Client: The target is the DUF559 domain-containing protein from Caulobacter sp. NIBR1757, possibly just one domain of it: MSPPEVLLWSRLKRLRAQGFHFRRQTPFRGYYLDFVCFSRRLVVEVDGGQHAEDEAARHDAVRDAVLRREGFQVLRFWAGTVMGQPSEVMDAIADALARRPALRAPP

The starting binder is a nanobody, numbered sequentially along its chain: EVQLVESGGGVVQPGGSLRLSCVASRIIFRLVNMAWYRQTPGNQRDWLATIYPNGSTNYADSVKGRFTVSRDNAKNTVYLQMNSLRPEDTALYYCRDDTLDYWGQGTLVTVSS

This is the structural model for those sequences.
Amino acid sequence: MSPPEVLLWSRLKRLRAQGFHFRRQTPFRGYYLDFVCFSRRLVVEVDGGQHAEDEAARHDAVRDAVLRREGFQVLRFWAGTVMGQPSEVMDAIADALARRPALRAPP
Amino acid sequence: EVQLVESGGGVVQPGGSLRLSCVASRIIFRLVNMAWYRQTPGNQRDWLATIYPNGSTNYADSVKGRFTVSRDNAKNTVYLQMNSLRPEDTALYYCRDDTLDYWGQGTLVTVSS
């Protein structure tokens, strides 16, 4: 994992106390997800800060469309923001988690 | 709730210019990547440009050199300056918070003589 991903993971693990369980580097539908909370269908991705060519931008859009069709929300933070403003990133993630319906198993 | 409100669309002659604005509310604007997309009827939304929190930018090849994205963090506003407009630029233009995955309602641009 890159340094921004290591930092973000250390913060995301703390959300377990609030009932939010993240997985890292998780395979899903032929893609690897940086971080995912399955119970709230929330994916958090770190954008490495490289300016995408058209092909890279289309690939990301195709993956995100697959995830959205499955009911996932994808949050994408620039690596510089993760490193420089981690508490604000965590506030945004916590807010997104709070707005998403919990995935309940049938009785 | 996050809201993104686009404005500045309208009718313009070929070769003309327009400046679109998108005002964001209820977000930490300095945190987010902002983007512009456009859509013609029956097609998917096409990515045009992204602007990152540090002001760096990326453009689709189709608009590079004609369109310029900028942001004003003090006003929670992102802009799209569109120059040398052509009839094929006619579309509904959307502002997107690419970090938190929020979309505006769109503003219509019509390039017609």

Where does it sit?

Consultant: On a surface of strands, helices and loops. Binder Thr99, in CDR3, pairs backbones with target Arg76, while Tyr52, Pro53 and Asn54, in CDR2, gather around target Trp78. Leu31, in CDR1, rests against target Thr81 and Glu88. Every structure and verdict here comes from computer prediction rather than an assay.

Client: Tell me whether L31I, P53S and Y102S leave it binding better or worse.

Consultant: Worse, by prediction. Ile31 reaches further than leucine, adding target Phe77, Gln85 and Val89. But Ser53 only grazes target Trp78, where proline packed, and Ser102 loses tyrosine's hydrogen bond to target Arg99. The binder shifts, and its Tyr52 stops hydrogen bonding to target Asp47. Those losses may outweigh the gain, so the start remains the working design.

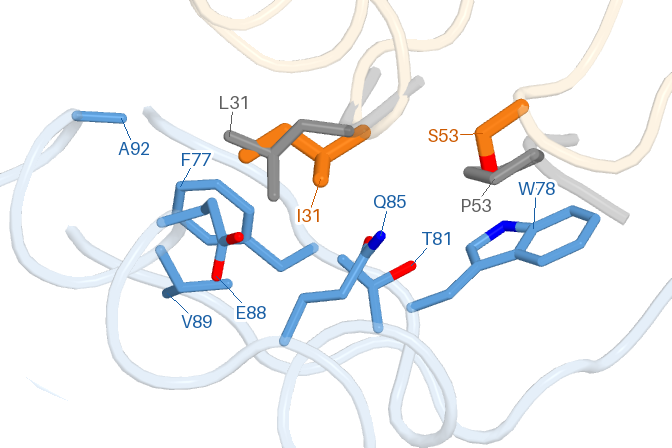
L31I and P53S near target Phe77, Trp78 and Thr81, with old side chains gray, new ones orange and target residues blue. The close-ups each come from a single predicted structure, whose polar contacts are dashed; the text goes by what most predictions agree on, which may be fewer bonds.

Client: Would the P53L, D101S variant be a stronger or weaker candidate?

Consultant: Much weaker, the prediction suggests, with no reliable placement on the target. Leucine replaces the rigid proline against target Trp78, and serine cannot make the salt bridge from binder Asp101 to target Arg68. Either could matter.

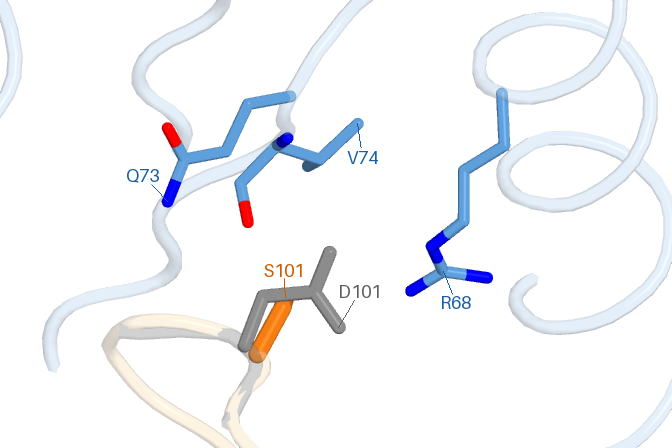
D101S near target Arg68, Gln73 and Val74, with the variant laid onto the earlier pose.

Client: After T57H and L100V, how well does it bind?

Consultant: Probably less well than before, and the modelled arrangement is uncertain. Binder Thr57 has no lasting contact, whereas Leu100 lies against target Phe77. The shorter valine may not reach, though histidine could also contribute.

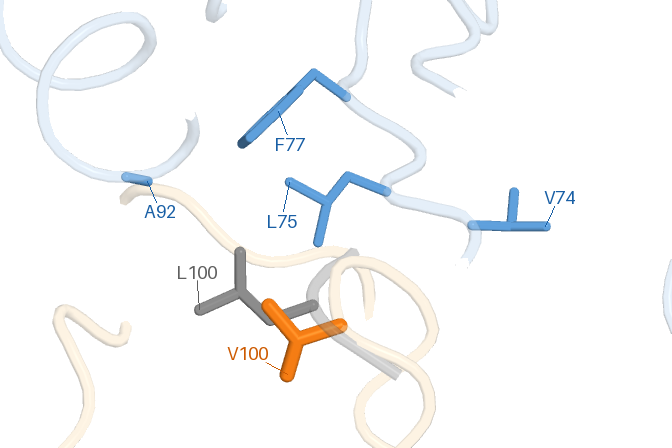
L100V beside target Leu75, Phe77 and Ala92.

Client: Do L31F and S56N leave binding better or worse?

Consultant: Better, as predicted, and both enter the working design. Phe31 keeps leucine's contacts with target Thr81 and Glu88 and adds Phe77 and Val89, greasy partners suited to an aromatic ring. Binder Asp98 also gains a salt bridge to target Arg76, although a few contacts elsewhere lapse. Position 56 makes no consistent contact either way, so the ring is the likelier cause.

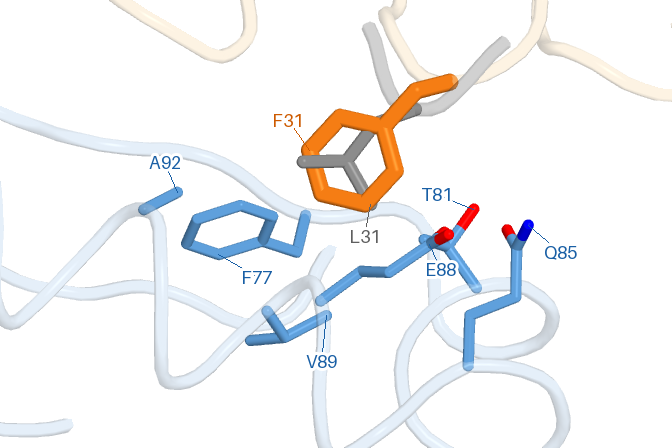
L31F among target Phe77, Thr81, Glu88 and Val89.

Client: Is the N54D, R96F variant stronger or weaker?

Consultant: Far weaker, it seems from the prediction. Asp54 hardly meets target Trp78, where asparagine packed. Phe96, in CDR3, removes a positive charge near target Arg76 but merely brushes Arg68. Binder Phe31 also slips off target Phe77 and Val89, so the cost may lie in how the whole binder sits.

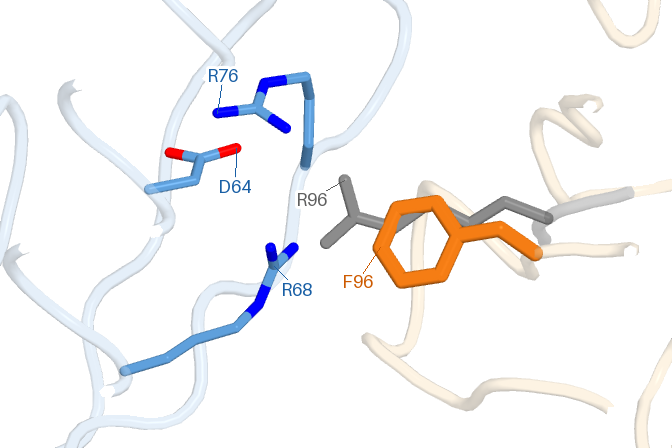
R96F near target Asp64, Arg68 and Arg76.

Client: How does it fare after N58V and L100F?

Consultant: Probably better than before, so both are kept. Val58, in CDR2, gives up asparagine's hydrogen bond to the backbone of target Gly49 and instead packs against Gly49, Ala52 and Glu55. Phe100 trades a backbone hydrogen bond to target Gln73 for packing on Leu75 and Ala92. Nonpolar contact plausibly suits both spots, but their shares can't be separated.

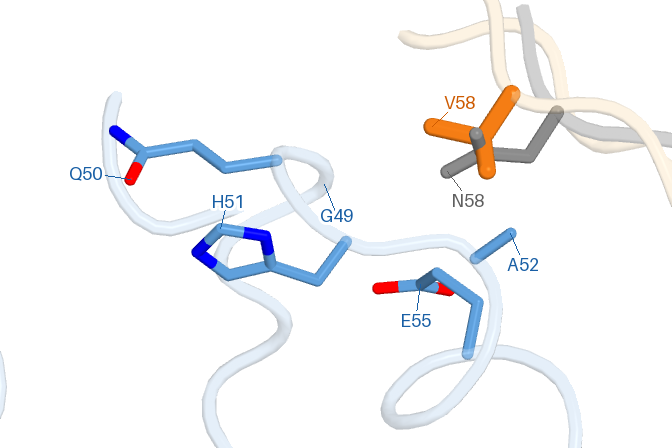
N58V beside target Gly49, Ala52 and Glu55.

Client: Tell me whether Y52M, V58S and R96K make things better or worse.

Consultant: Much worse, in prediction, with no dependable docking. In the working design, Tyr52 lies against target Asp47, Gly49 and Trp78 and hydrogen bonds to Glu55; methionine has neither ring nor hydroxyl. Serine offers less packing surface than Val58. Lysine keeps the charge of Arg96, which pairs with target Asp64, so I suspect the CDR2 changes more.

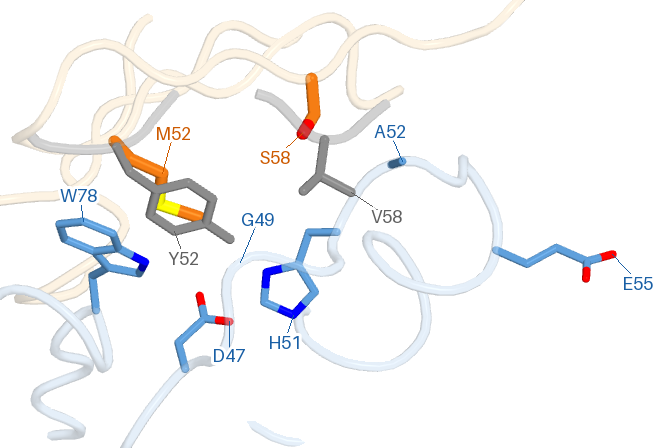
Y52M and V58S near target Asp47, Gly49, Glu55 and Trp78.

Client: Would V58Y with T99S be a stronger or weaker candidate?

Consultant: Considerably weaker, the modelling suggests. Tyr58 leaves valine's spot and leans on target His51. Ser99 keeps the hydrogen bonds to the backbone of target Arg76 but, lacking threonine's methyl group, stops packing against Arg76 and Phe77. Binder Phe31 loses target Phe77 and Val89 too. This step alone cannot apportion the loss.

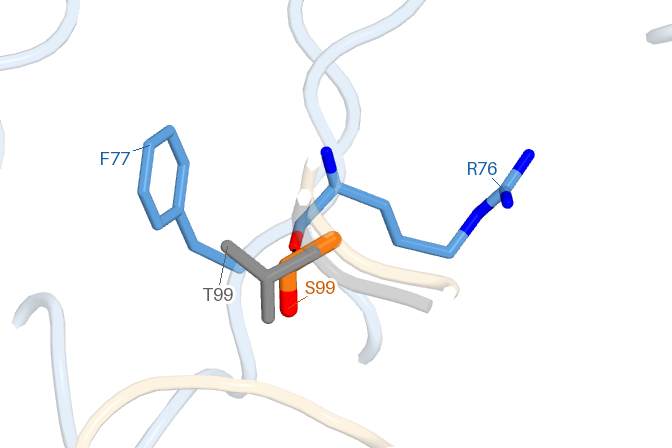
T99S beside target Arg76 and Phe77.

Client: After N33D, Y52Q and D98E, how well does it bind?

Consultant: Probably far less well; no trustworthy pose emerges. Binder Asn33, in CDR1, only skims target Arg76, Phe77 and Trp78, and aspartate adds charge there. Gln52 removes the ring from beside target Trp78. Glutamate lengthens binder Asp98, which hydrogen bonds to target His59 and already sits near the like-charged Asp47. Any of these could disturb the fit.

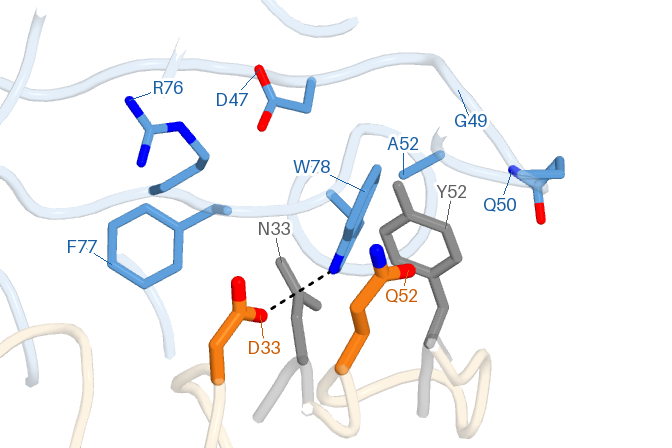
Y52Q and N33D near target Asp47, Arg76 and Trp78.

Client: Do N54D and V58Y together leave binding better or worse?

Consultant: Neither; predicted binding looks about equal, and the working design stays. Asp54 packs on target Trp78 as asparagine did, while Tyr58 retains only target Ala52 of valine's partners. In the binder's framework, Trp47 finds new contacts as Tyr37 and Gln44 lose theirs. Both changes seem tolerable, casting suspicion on their earlier companions, R96F and T99S.

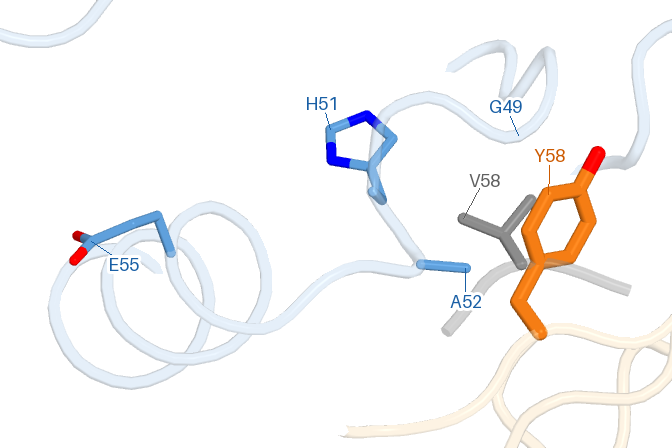
V58Y near target Gly49, His51, Ala52 and Glu55.

Client: Would N54D with T99S be stronger or weaker?

Consultant: Much weaker, by prediction. Asp54 still rests on target Trp78, and Ser99 again keeps its hydrogen bonds while losing the packing on target Arg76 and Phe77. Since N54D and V58Y are tolerated together, yet each fares badly with T99S, I infer that threonine's methyl group matters. It may both fill space and favor the extended backbone that strand pairing needs.

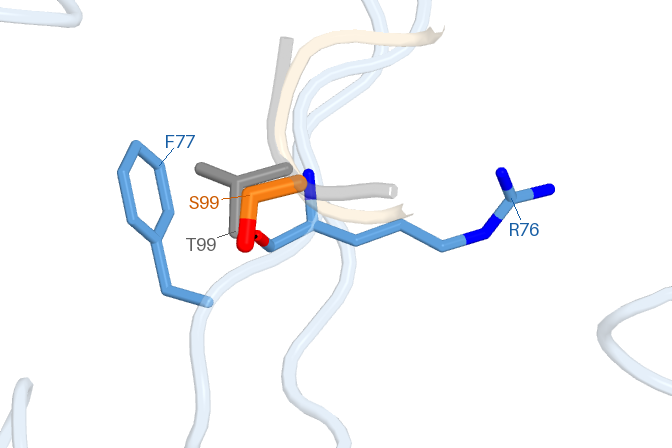
T99S against target Arg76 and Phe77.

Client: How well does it bind after T50G and P53R?

Consultant: Probably far less well, and its position cannot be predicted reliably. Binder Thr50 only brushes target Glu55 and His59, but glycine could loosen the start of CDR2. Arginine puts a long, charged chain where compact Pro53 meets target Trp78. The contacts can't say which matters more.

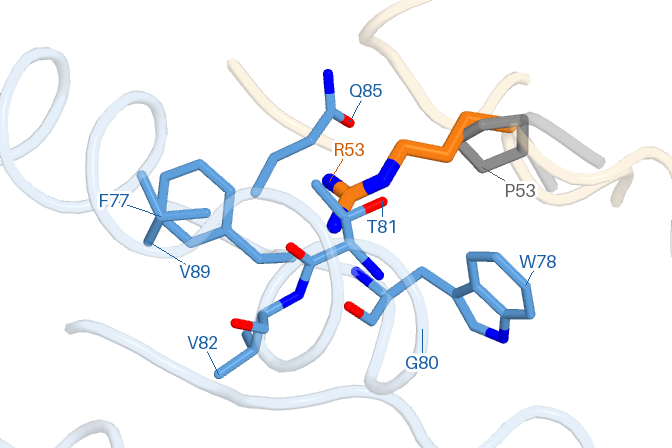
P53R near target Phe77, Trp78 and Thr81, with the variant laid onto the earlier pose.

Client: Tell me whether Y52F and T99V leave it better or worse.

Consultant: Far worse, as modelled, without a credible bound arrangement. Both keep roughly the same shape but remove a hydroxyl. That of binder Tyr52 can account for its hydrogen bond to target Glu55, and that of Thr99 for a bond to the backbone of target Arg76. Shape alone appears insufficient at one or both positions.

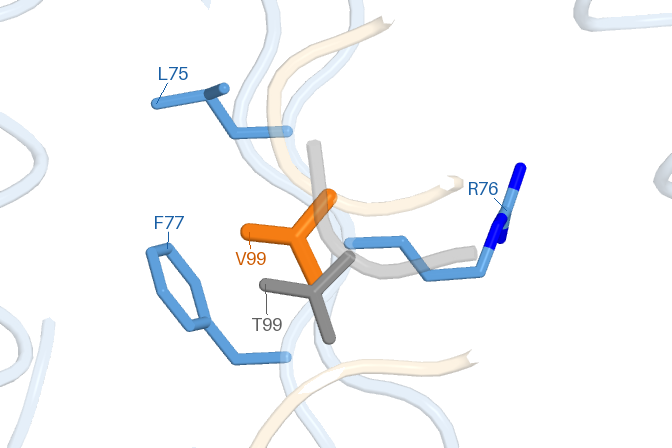
T99V beside target Leu75, Arg76 and Phe77.

Client: Is the Y52Q, D98S variant a stronger or weaker candidate?

Consultant: Much weaker, it seems, with no settled pose predicted. Serine removes the repulsion between binder Asp98 and target Asp47, but may not reach target His59. Glutamine can hydrogen bond, yet lacks tyrosine's flat face for target Gly49 and Trp78. Every variant replacing binder Tyr52 fares badly, though always with other changes present.

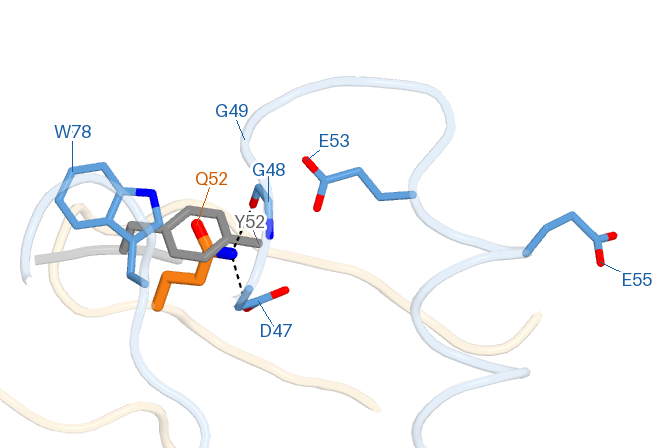
Y52Q near target Asp47, Gly49, Glu55 and Trp78.

Client: After N54Q, V58S and F100L, how well does it bind?

Consultant: Probably much less well, and the placement is again unresolved. Glutamine lengthens the side chain facing target Trp78, serine shrinks the one facing target Gly49, Ala52 and Glu55, and leucine removes the ring from target Leu75 and Ala92. Retreating from both nonpolar gains at binder positions 58 and 100 is a plausible cause.

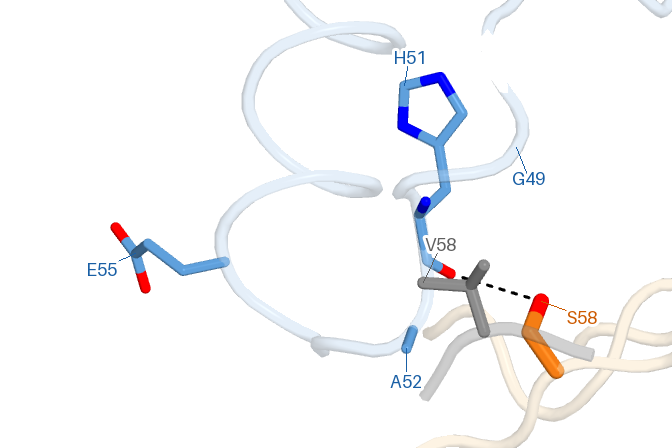
V58S beside target Gly49, Ala52 and Glu55.

Client: Do N54I, R96M and D101T leave binding better or worse?

Consultant: Better, by prediction, and all three join the working design. Ile54 offers target Trp78 a nonpolar partner in place of an amide, and binder Asn56 now packs there too. Met96 makes little contact, giving up the salt bridge to target Asp64 but also the repulsion from Arg68 and Arg76. Thr101 swaps aspartate's salt bridge to target Arg68 for a hydrogen bond to the backbone of Val74. Both bridges thus seem dispensable here, and the earlier trouble with R96F may reflect its rigid bulk more than lost charge. No single change can take the credit.

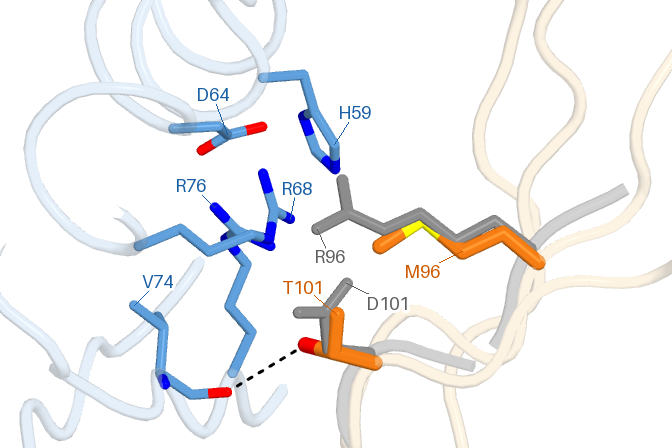
R96M and D101T near target Asp64, Arg68, Val74 and Arg76.

Client: Would F31L with I54N be stronger or weaker?

Consultant: Weaker, the prediction suggests. Leu31 touches target Gln85 and Glu88 but loses the ring's contacts with Phe77, Thr81 and Val89. Asn54 still meets target Trp78. Binder Arg30 gains a salt bridge to target Glu88, while framework contacts with target Glu55, His59 and Ala61 vanish. This fits the ring helping to seat the binder, though I54N may contribute.

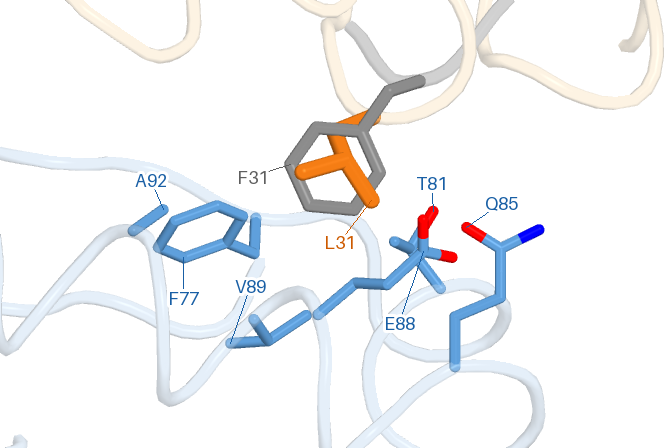
F31L among target Phe77, Thr81, Gln85, Glu88 and Val89.

Client: Which design comes out best overall?

Consultant: The one carrying L31F, N54I, S56N, N58V, R96M, L100F and D101T. It is predicted to bind far better than the start, with a confidently modelled interface. Its sequence is: EVQLVESGGGVVQPGGSLRLSCVASRIIFRFVNMAWYRQTPGNQRDWLATIYPIGNTVYADSVKGRFTVSRDNAKNTVYLQMNSLRPEDTALYYCMDDTFTYWGQGTLVTVSS

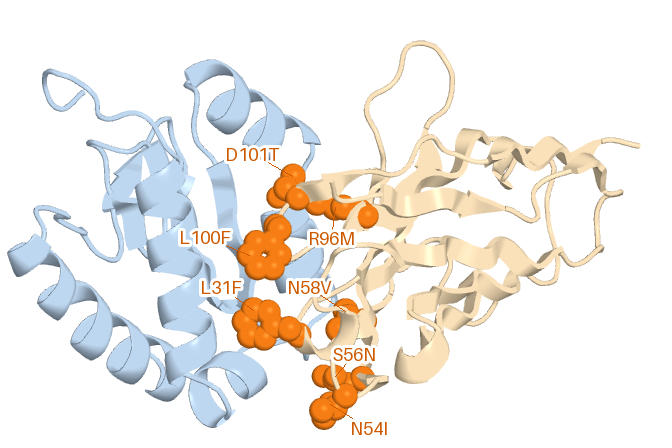
The whole final complex, target pale blue and binder pale orange, with side chains that differ from the start as orange spheres.

Client: So what does this target want from a binder?

Consultant: The predictions favor strand pairing surrounded by close packing. Binder Thr99 has the strongest case, supplying hydrogen bonds to the backbone of target Arg76 and a methyl group for packing. Phenylalanine suits binder position 31, against target Phe77 and Val89, and position 100, against target Leu75 and Ala92.

Around target Trp78, they favor binder Tyr52, whose hydroxyl reaches target Glu55, with Pro53 and a nonpolar Ile54, although position 54 is more forgiving. Valine suits binder position 58, where tyrosine also seems tolerable. Binder Asp98 serves target His59 and Arg76, while uncharged methionine and threonine do well together at positions 96 and 101.

They argue against replacing binder Thr99, Tyr52 or Pro53, shrinking the rings at 31 and 100, or putting serine at 58 or phenylalanine at 96. Because the changes come in groups, each preference is an inference that still needs an experiment.